User: The target is the YTH domain of Drosophila melanogaster YTH domain-containing protein 1.

Its sequence is: TRFFLIKSNNSDNVQLSKNKSVWATLPQNDANLNQAFKEARNVLLIFSVNESGKFAGFARMAAPSRRDIPQVAWVLPPSISPKALGGVIELDWICRKELSFNATLHLHNTWNEGKPVKIGRDGQEIEPKIGGELCRLF

The starting antibody Fv is: VH: QVQLVQSGAEVKKPGASVKVSCKASGYTLTDDYINWMRQAPGQGLEWMGWINALDGETKYADKFQGRVTFTLDTSISTAYMELSRLRSDDTAVYYCAREDNQYGIDLYWGQGTLVTVSS VL: DVVMTQSPLSLPVTLGQPASISCRSSQSLVDSKGQIVFHWYLQKPGQSPQLLIYKNFILASGVPDRFSGSGSGTDFTLKISRVEAEDVGVYYCMQDLDDLQTFGQGTKLEIK

Structure prediction before any mutation:
């Protein structure tokens, strides 16, 4: 199983994801996740909303991203065009509960210079042992 | 609407210090980087460093190491840049910018603060 | 230390004509994950800088398609197919490899 941190600028997009069981990201992250899907039995996406101080749940990648279905009307920053997004990533949401960063301070991601697991940019891979422990804390 | 509002223009003498504030509205300073840049009159942009709002970690460009300090007051969503032992060539407009964690780029810039250093 | 070198530093252009700005880095701007960490900013007169093109290829929202970025590795080019009056300002390339930022010197675009 491989684990990736997914950052969102707002809670609306995470709620849309939970409701419609899809996600979308920039093409480089999209390509990375598709490659991980080929190489691993499971790919888990662990969500956090910027400014929330929390993880927002986690989902399993159900299939490689696809471009033959329409994007959801995501809430994007003014400078980000919907055309900049990669494909639609279908998800199986496993846990919709939030987890405070304060409960995760003992977990450090060795694949991000040993920083606390709460720290990372969108698409940061989490070392699988630590990723598994994080998912169990929810 | 994310907005960064900086403190007003300042006039300082050589050898003094200046502290520029950068107040965030429309969001809380909790998990993004705040970058600081400056621009001397008629010159280009110069990166000074960043502070990570999540853990307070700082990085300073080598040129400013030992003279600049970045701090946060998260209770009022405000970042600060303090530059000490000012010289006339520190005269510049100083900018703060929020680096977006989802997209990894400086999307939101403050309006700039002119600091003039003259005897 | 990544050094970013822009050329030209001054670019007078006739309205409606193409413009091209070059930026070279002292080292590759493709990170260990294969991502390009190179961007273009525009500072219009009297304004703060604003994002123009990120990751060299993706236009910021509201930027017309007469702007484009090309290149990879150490050599990057910004092109404007047809310069308009609103394009006046100073164009900066910027890199953020390893979370350390460096700007080019800037290219001042002016209408002749």
């Amino acid at each position: 199983t491989r684990f990736f941190l997914i950052k969102s600028n707002n809670s609306d997009n995470v709620q849309l994801s939970k409701n419609k069981s899809v996600w979308a990201t920039l093409p480089q992250n999209d390509a990375n996740l598709n490659q991980a899907f080929k190489e691993a039995r499971n790919v888990l996406l662990i969500f956090s909303v910027n400014e929330s101080g929390k993880f927002a749940g986690f989902a399993r990648m159900a299939a490689p991203s696809r471009r033959d279905i329409p994007q959801v009307a995501w809430v994007l920053p003014p400078s980000i065009s919907p055309k900049a997004l990669g494909g639609v990533i279908e998800l199986d949401w496993i846990c919709r509960k939030e987890l405070s960063f304060n409960a995760t301070l003992h977990l450090h991601n060795t694949w991000n210079e040993g920083k606390p697991v709460k720290i990372g940019r969108d698409g940061q891979e989490i070392e699988p042992k630590i990723g598994g422990e994080l998912c169990r804390l929810f | 609407q994310v907005q960064l509002v900086q403190s007003g223009a300042e006039v300082k003498k050589p050898g003094a210090s200046v502290k520029v504030s950068c107040k965030a509205s429309g969001y809380t300073l909790t998990d993004d980087y705040i970058n600081w840049m400056r621009q001397a009159p008629g010159q280009g942009l110069e990166w000074m460093g960043w502070i990570n709002a999540l853990d307070g970690e700082t990085k300073y460009a080598d040129k400013f190491q030992g003279r600049v300090t970045f701090t946060l007051d998260t209770s009022i969503s405000t970042a600060y840049m303090e530059l000490s032992r000012l010289r006339s060539d520190d005269t510049a407009v100083y900018y703060c910018a929020r680096e977006d964690n989802q997209y990894g780029i400086d999307l939101y810039w403050g309006q700039g603060t002119l600091v003039t250093v003259s005897s | 230390d990544v050094v970013m070198t822009q050329s030209p530093l001054s670019l007078p252009v006739t309205l409606g004509q193409p413009a091209s700005i070059s930026c070279r880095s002292s080292q590759s701007l493709v990170d260990s994950k294969g991502q390009i960490v190179f961007h273009w900013y525009l500072q219009k007169p009297g304004q703060s800088p604003q994002l123009l093109i990120y990751k060299n290829f993706i236009l910021a929202s509201g930027v017309p398609d007469r702007f484009s970025g090309s290149g990879s590795g150490t050599d990057f080019t910004l092109k404007i197919s047809r310069v308009e009056a609103e394009d006046v300002g100073v164009y900066y390339c910027m890199q953020d490899l390893d979370d350390l930022q460096t700007f080019g010197q800037g290219t001042k675009l002016e209408i002749k």

Where is the site?

Reply: It spans mostly target loops, around Asn9, Leu26, Glu51, Pro77 to Ile80, and Lys118 to Asp122. All structures and binding outcomes here are computed, and none is measured. Numbering is sequential along each chain.

User: What happens with heavy-chain Asp31 to Thr, Asp100 to Leu and Asn101 to His?

Reply: This step comes out far behind the start in the prediction. Asp31 originally forms a salt bridge with target Lys7, while Asp100 and Asn101 hydrogen-bond to target Asn9 and Asp122. No reliable pose emerges, possibly because that polar network is disrupted.

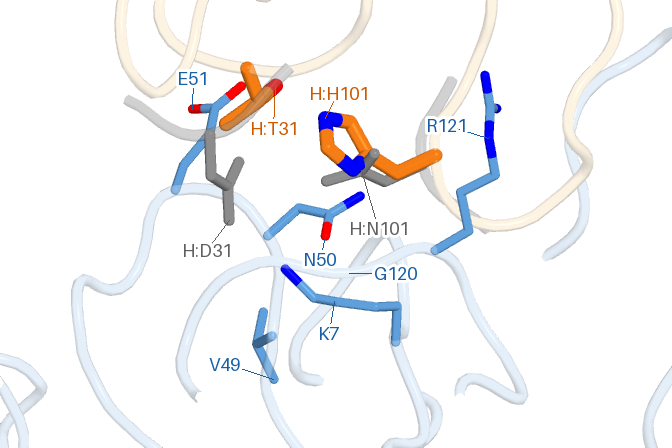
Heavy-chain Asn101 to His and Asp31 to Thr, with old side chains gray, new ones orange, and target residues, including Lys7 and Glu51, blue. In every panel, a dashed line is a polar contact in that particular model; the text counts only contacts that most of the models share.

User: And heavy-chain Thr28 to Glu and Asp100 to Ala, with light-chain Ser61 to Trp?

Reply: The prediction puts it far behind, with no dependable placement. Alanine cannot make Asp100's side-chain hydrogen bonds, and tryptophan may be too bulky where Ser61 bonds to the backbone of target Pro78 and Ser79.

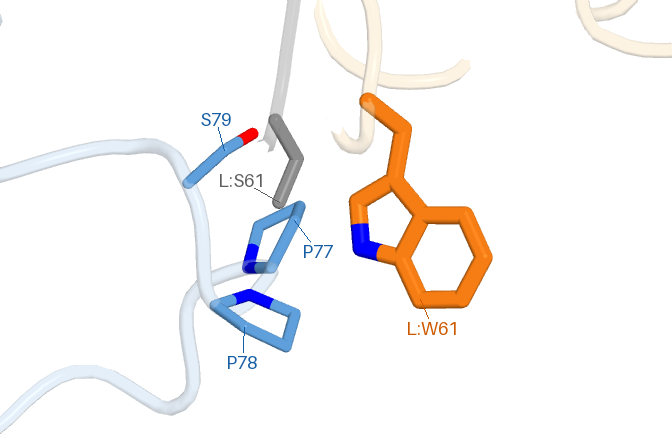
Light-chain Ser61 to Trp, overlaid near target Pro77, Pro78 and Ser79.

User: What about heavy-chain Glu57 to Gln and Tyr103 to His, with light-chain Gln35 to Thr?

Reply: It comes out far behind, and its predicted pose is uncertain. Tyr103 lies against target Leu26, Pro77 and Ile80, a hydrophobic patch that may suit the smaller, more polar histidine poorly. Gln35's hydrogen bond to target Asn29 is also at risk.

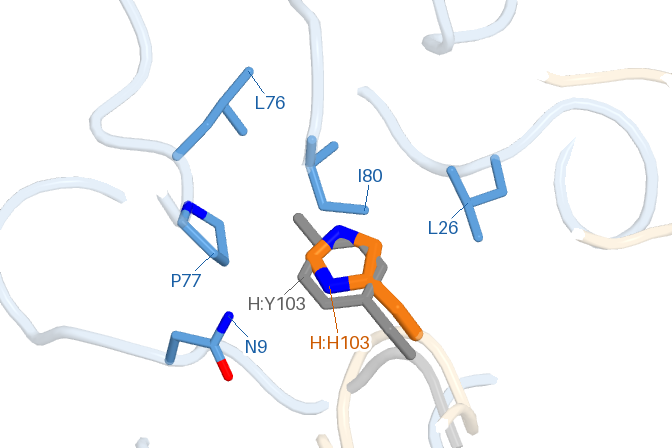
Heavy-chain Tyr103 to His, with target Leu26, Pro77 and Ile80.

User: Heavy-chain Tyr33 to Glu, Leu54 to Gln and Gln102 to His?

Reply: These fall far behind in the prediction, without a trustworthy pose. Gln102, in CDR-H3, hydrogen-bonds to the backbone of target Lys7 and Asn9. A rigid ring may be unable to match its flexible amide.

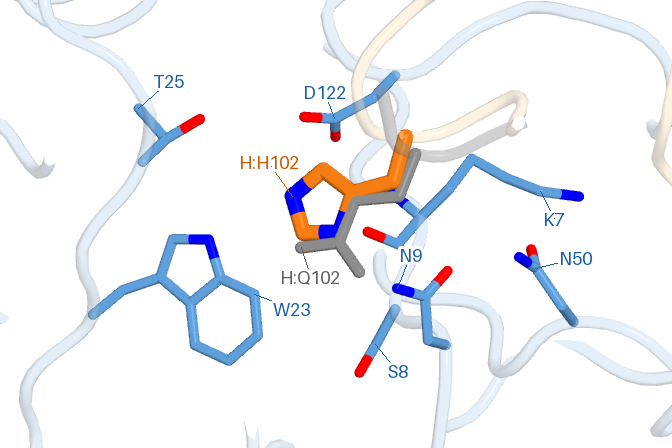
Heavy-chain Gln102 to His, with target Lys7, Ser8 and Asn9.

User: Suppose heavy-chain Gln102 to His comes with Thr30 to Phe and Asp100 to His?

Reply: That design also comes out far behind, with no convincing predicted placement. It changes both Asp100 and Gln102, the hydrogen-bond partners of target Asn9, and enlarges a residue touching target Glu51.

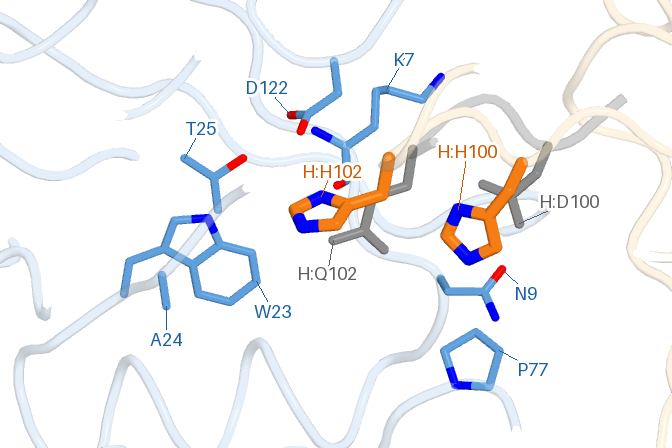
Heavy-chain Gln102 to His and Asp100 to His, with target Lys7 and Asn9.

User: How do heavy-chain Tyr27 to Lys and Thr28 to Arg fare with light-chain Ala60 to Glu?

Reply: They come out behind in the prediction. Lys27 and Glu60 gain hydrogen bonds to target Asn9 and Ser79, and Arg28 keeps the backbone bond to target Glu51. However, heavy-chain Asn101 loses its backbone bond to target Asp122 and light-chain Tyr54 leaves target Ile80, which may outweigh the gains.

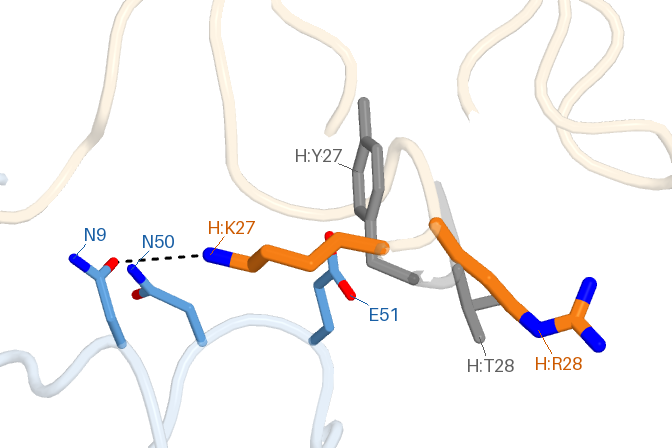
Heavy-chain Tyr27 to Lys and Thr28 to Arg, with target Asn9 and Glu51.

User: Heavy-chain Thr28 to His and Gln102 to Gly, plus light-chain Asp99 to Glu?

Reply: The prediction leaves this far behind and its pose unresolved. Glycine removes the side chain that fits against target Lys7, Ser8, Asn9 and Asp122, a plausible cause of the drop.

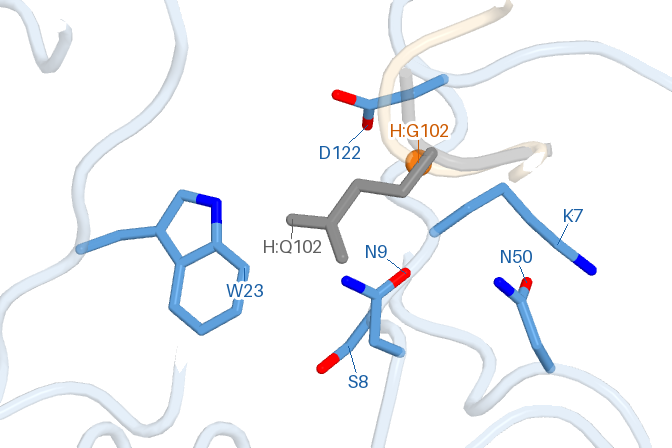
Heavy-chain Gln102 to Gly, with target Lys7, Asn9 and Asp122.

User: What of heavy-chain Gln102 to Tyr, with light-chain Tyr54 to Leu and Ser61 to Asp?

Reply: It lands far behind, lacking a credible predicted pose. Besides replacing Gln102's amide, it removes a framework ring resting on target Leu26 and Ile80, and adds charge where Ser61 meets the target backbone.

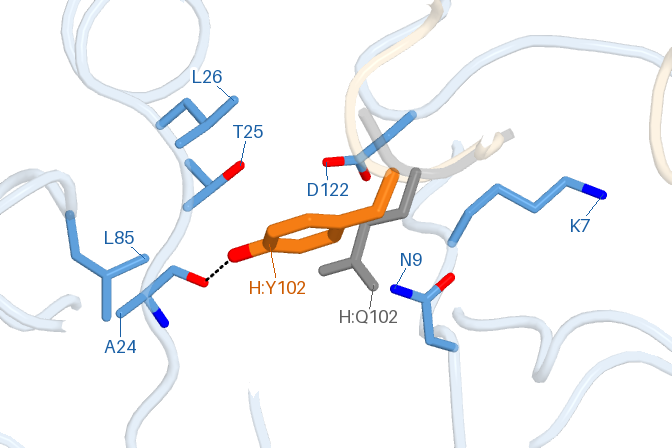
Heavy-chain Gln102 to Tyr, with target Lys7, Asn9 and Leu26.

User: And heavy-chain Leu54 to Met, with light-chain Lys33 to Asn and Asp98 to Asn?

Reply: This comes out ahead in the prediction, and all three replacements enter the best design so far. Flexible Met54 keeps leucine's contacts with target Lys118 and Ile119 and also reaches Phe101. Asn33 gains a backbone hydrogen bond with target Asn32, while Asn98 makes no lasting contact. Their contributions cannot be separated.

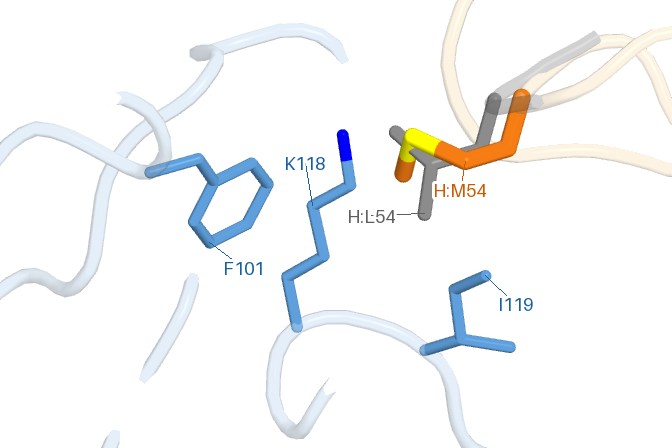
Heavy-chain Leu54 to Met, with target Phe101, Lys118 and Ile119.

User: From there, heavy-chain Arg98 to Thr and Gln102 to Trp, with light-chain Ser61 to Thr?

Reply: Far behind is the prediction, with no reliable pose. Threonine cannot reproduce Arg98's salt bridge to target Glu51, and tryptophan probably cannot copy Gln102's bonds to the target backbone.

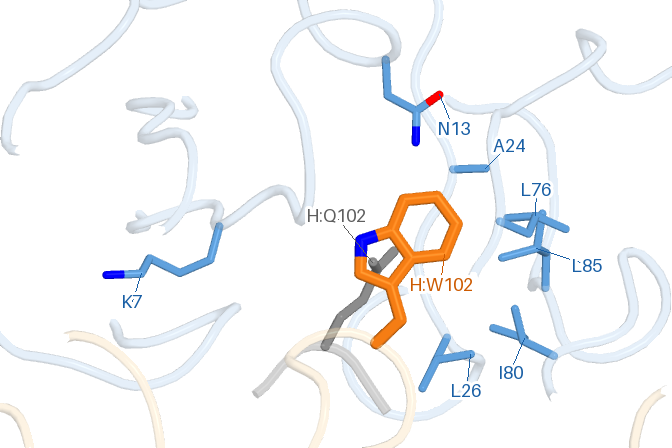
Heavy-chain Gln102 to Trp, overlaid near target Lys7, Leu26 and Leu76.

User: Heavy-chain Thr28 to Ser and Glu57 to Asp, with light-chain Ile36 to Thr?

Reply: They come out about level in the prediction and are not kept. Ser28 preserves the backbone bond to target Glu51, but Thr36 loses hold of target Gln28. A salt bridge forms between heavy-chain Asp55 and target Lys115 as heavy-chain Arg98 loses its own, perhaps an even trade.

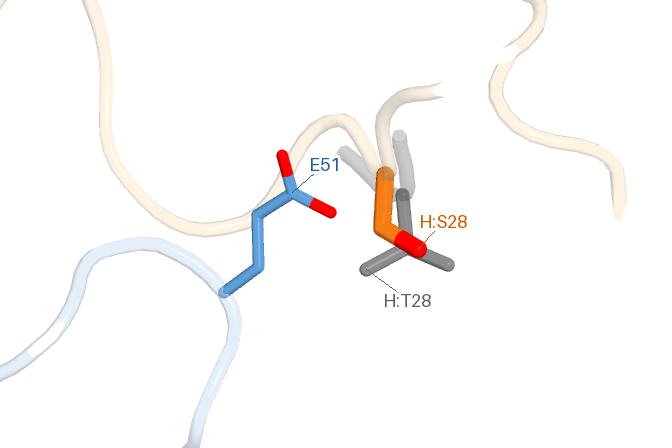
Heavy-chain Thr28 to Ser, with target Glu51.

User: What about heavy-chain Met54 to Gly and Gly104 to Asn, with light-chain Gln35 to Asn?

Reply: The prediction is roughly a tie, so the best design so far stands. Gly54 gives up most of methionine's packing, while Asn104 settles against target Arg121, possibly compensating. Asn35 still touches target Gln28.

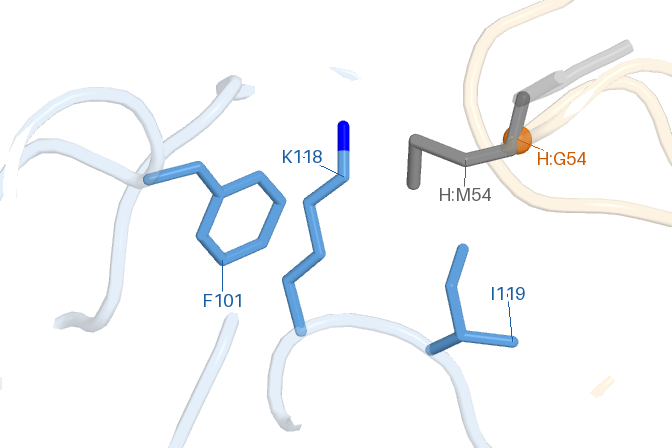
Heavy-chain Met54 to Gly, with target Phe101, Lys118 and Ile119.

User: Heavy-chain Thr28 to Tyr and Asn101 to Gln, plus light-chain Asp99 to Glu?

Reply: This step is predicted about level and is set aside. Tyr28 and Gln101 retain bonds to target Glu51 and Asp122, probably because these use backbone atoms. Glu99 keeps the charge and the salt bridge to target Arg121.

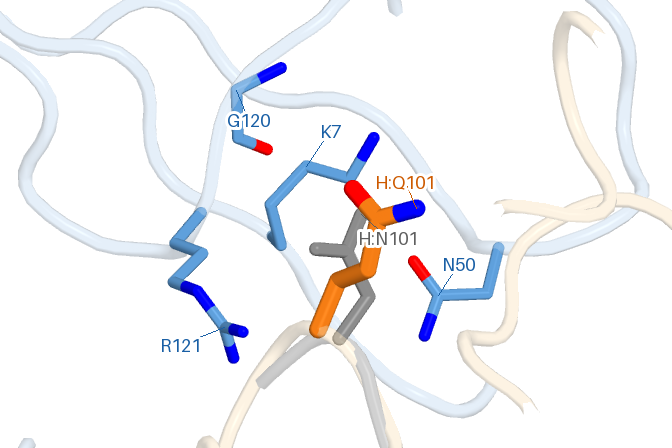
Heavy-chain Asn101 to Gln, with target Lys7, Asn50 and Gly120.

User: And light-chain Asn33 to Arg, Gln35 to Ile and Ile58 to Leu?

Reply: Together they come out ahead in the prediction and are carried forward. Arg33 keeps the bond to target Asn32 and adds one to the backbone of target Asp122. Ile35 stays against target Gln28, and Leu58 adds target Leu26 to its contacts with Pro27 and Ala84. Broader hydrophobic packing may contribute.

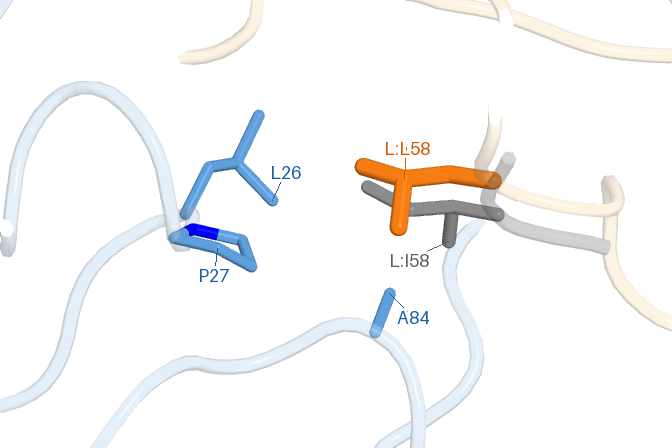
Light-chain Ile58 to Leu, with target Leu26, Pro27 and Ala84.

User: Heavy-chain Asp55 to Phe and Tyr108 to Ile, with light-chain Asp99 to Tyr?

Reply: The design comes out roughly even in the prediction and is not adopted. Phe55 extends its packing from target Ile119 to Lys118, Ile108 makes no stable contact, and Tyr99 swaps the salt bridge with target Arg121 for packing. These effects may cancel.

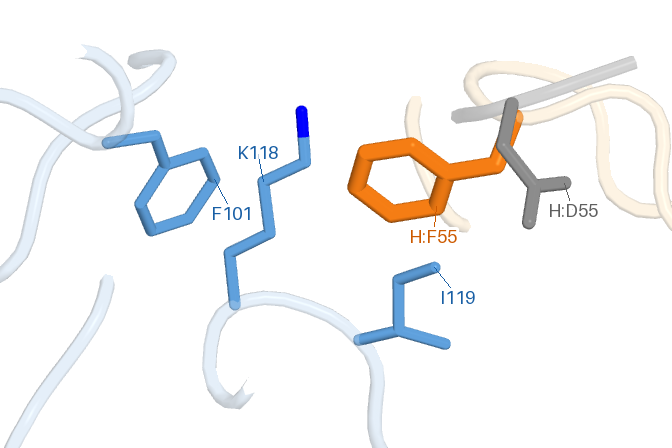
Heavy-chain Asp55 to Phe, with target Phe101, Lys118 and Ile119.

User: How about heavy-chain Asn101 to Arg, Gly104 to Asp and Ile105 to Asp?

Reply: It comes out behind, in a different predicted pose. Arg101 abandons target Lys7, Asn50 and Asp122 for Arg136, and Asp105 pairs with target Arg41. So much new charge in CDR-H3 may not suit the original site.

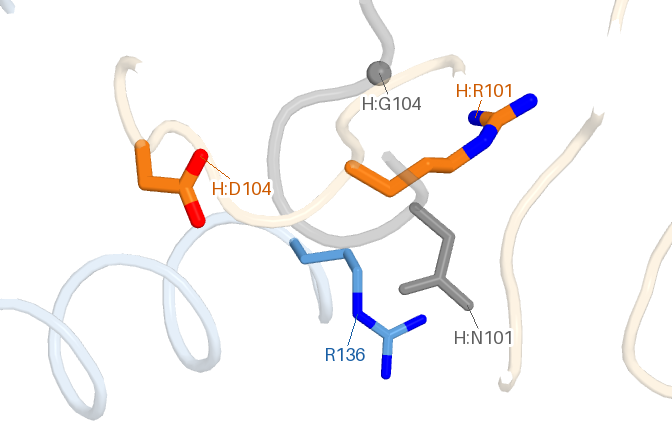
Heavy-chain Asn101 to Arg and Gly104 to Asp, overlaid with target Arg136.

User: Heavy-chain Tyr27 to Lys and Tyr33 to Asp, with light-chain Ile35 to Leu?

Reply: They run about level in the prediction and are dropped. Lys27 and Leu35 maintain packing against target Glu51 and Gln28, and Asp33 loses only glancing contacts, which may explain the tolerance.

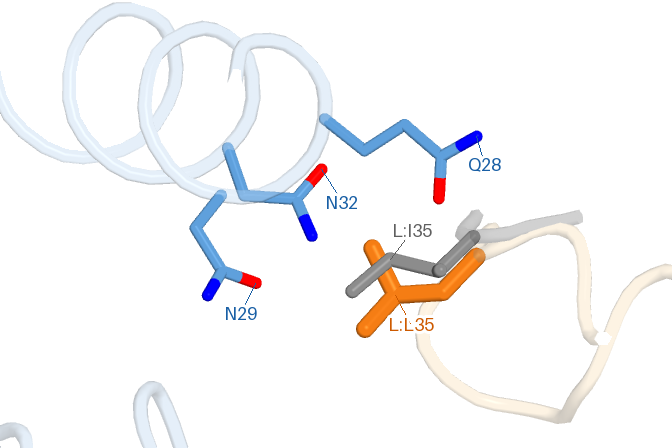
Light-chain Ile35 to Leu, with target Gln28, Asn29 and Asn32.

User: What of heavy-chain Tyr33 to Arg and Met54 to Gly, with light-chain Leu29 to Val?

Reply: Again the prediction is about even, so nothing carries over. Arg33 approaches the similarly charged target Arg121, Gly54 loses target Phe101, Lys118 and Ile119, and Val29 has no steady partner. The contacts do not explain why this costs so little.

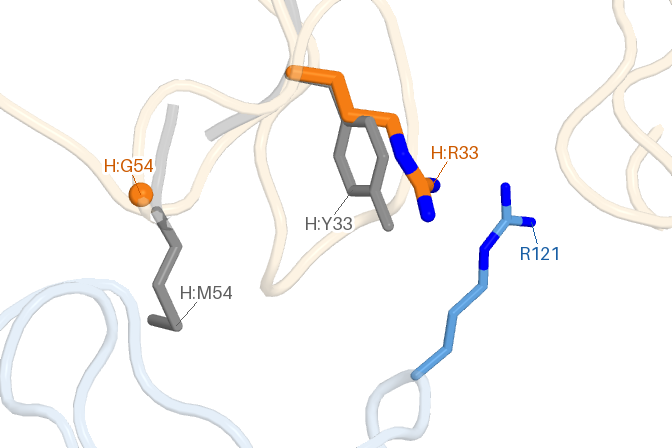
Heavy-chain Met54 to Gly and Tyr33 to Arg, overlaid with target Arg121.

User: And heavy-chain Tyr33 to Arg, Glu57 to Asp and Ile105 to Val?

Reply: This step comes out ahead in the prediction, and all three are kept. Heavy-chain Leu107 gains packing against target Ile80, which Ile105 only grazes beforehand. Yet Arg33 sits near the positive target Lys115 and Arg121, and Asp57 loses the salt bridge to Lys115, so the contacts leave the gain largely unexplained.

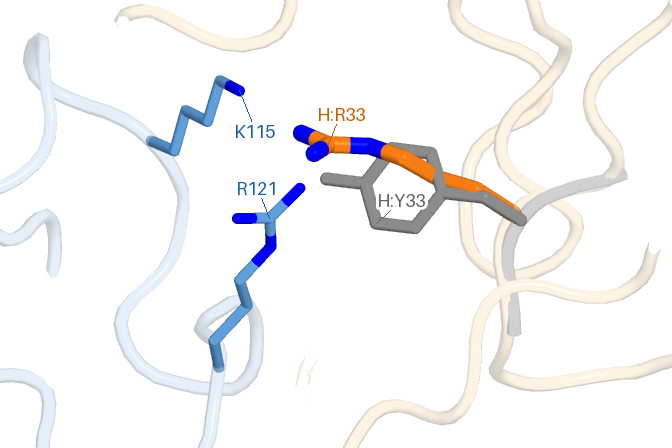
Heavy-chain Tyr33 to Arg, with target Lys115 and Arg121.

User: Which design is best overall?

Reply: That one, far ahead of the start in the prediction. It carries heavy-chain Arg33, Met54, Asp57 and Val105, and light-chain Arg33, Ile35, Leu58 and Asn98.

Its sequence is: VH: QVQLVQSGAEVKKPGASVKVSCKASGYTLTDDRINWMRQAPGQGLEWMGWINAMDGDTKYADKFQGRVTFTLDTSISTAYMELSRLRSDDTAVYYCAREDNQYGVDLYWGQGTLVTVSS VL: DVVMTQSPLSLPVTLGQPASISCRSSQSLVDSRGIIVFHWYLQKPGQSPQLLIYKNFLLASGVPDRFSGSGSGTDFTLKISRVEAEDVGVYYCMQDLNDLQTFGQGTKLEIK

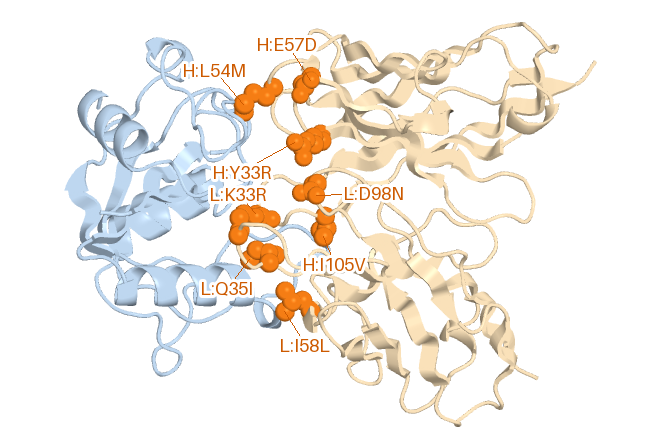
The final complex, with the target pale blue, the binder pale orange and changed side chains as orange spheres.

User: What does this target want from a binder?

Reply: The predictions favor a polar centre: heavy-chain Asp31 pairing with target Lys7, and heavy-chain Asp100 and Gln102 hydrogen-bonding to target Asn9. Beside it, they favor aromatic and aliphatic side chains over the target patch around Leu26 and Ile80, supplied by heavy-chain Tyr103 and Leu107 and light-chain Tyr54 and Leu58. Small light-chain Ser61 fits the target backbone at Pro78 and Ser79. Acidic heavy-chain Glu99 and light-chain Asp96 and Asp99 meet target Arg121, although Asp99 tolerates some change, as does heavy-chain position 54.

The predictions argue against replacing heavy-chain Gln102, Asp100 or Tyr103 or light-chain Ser61, and against loading CDR-H3 with new charges. Each warning is an inference from replacements made in combination.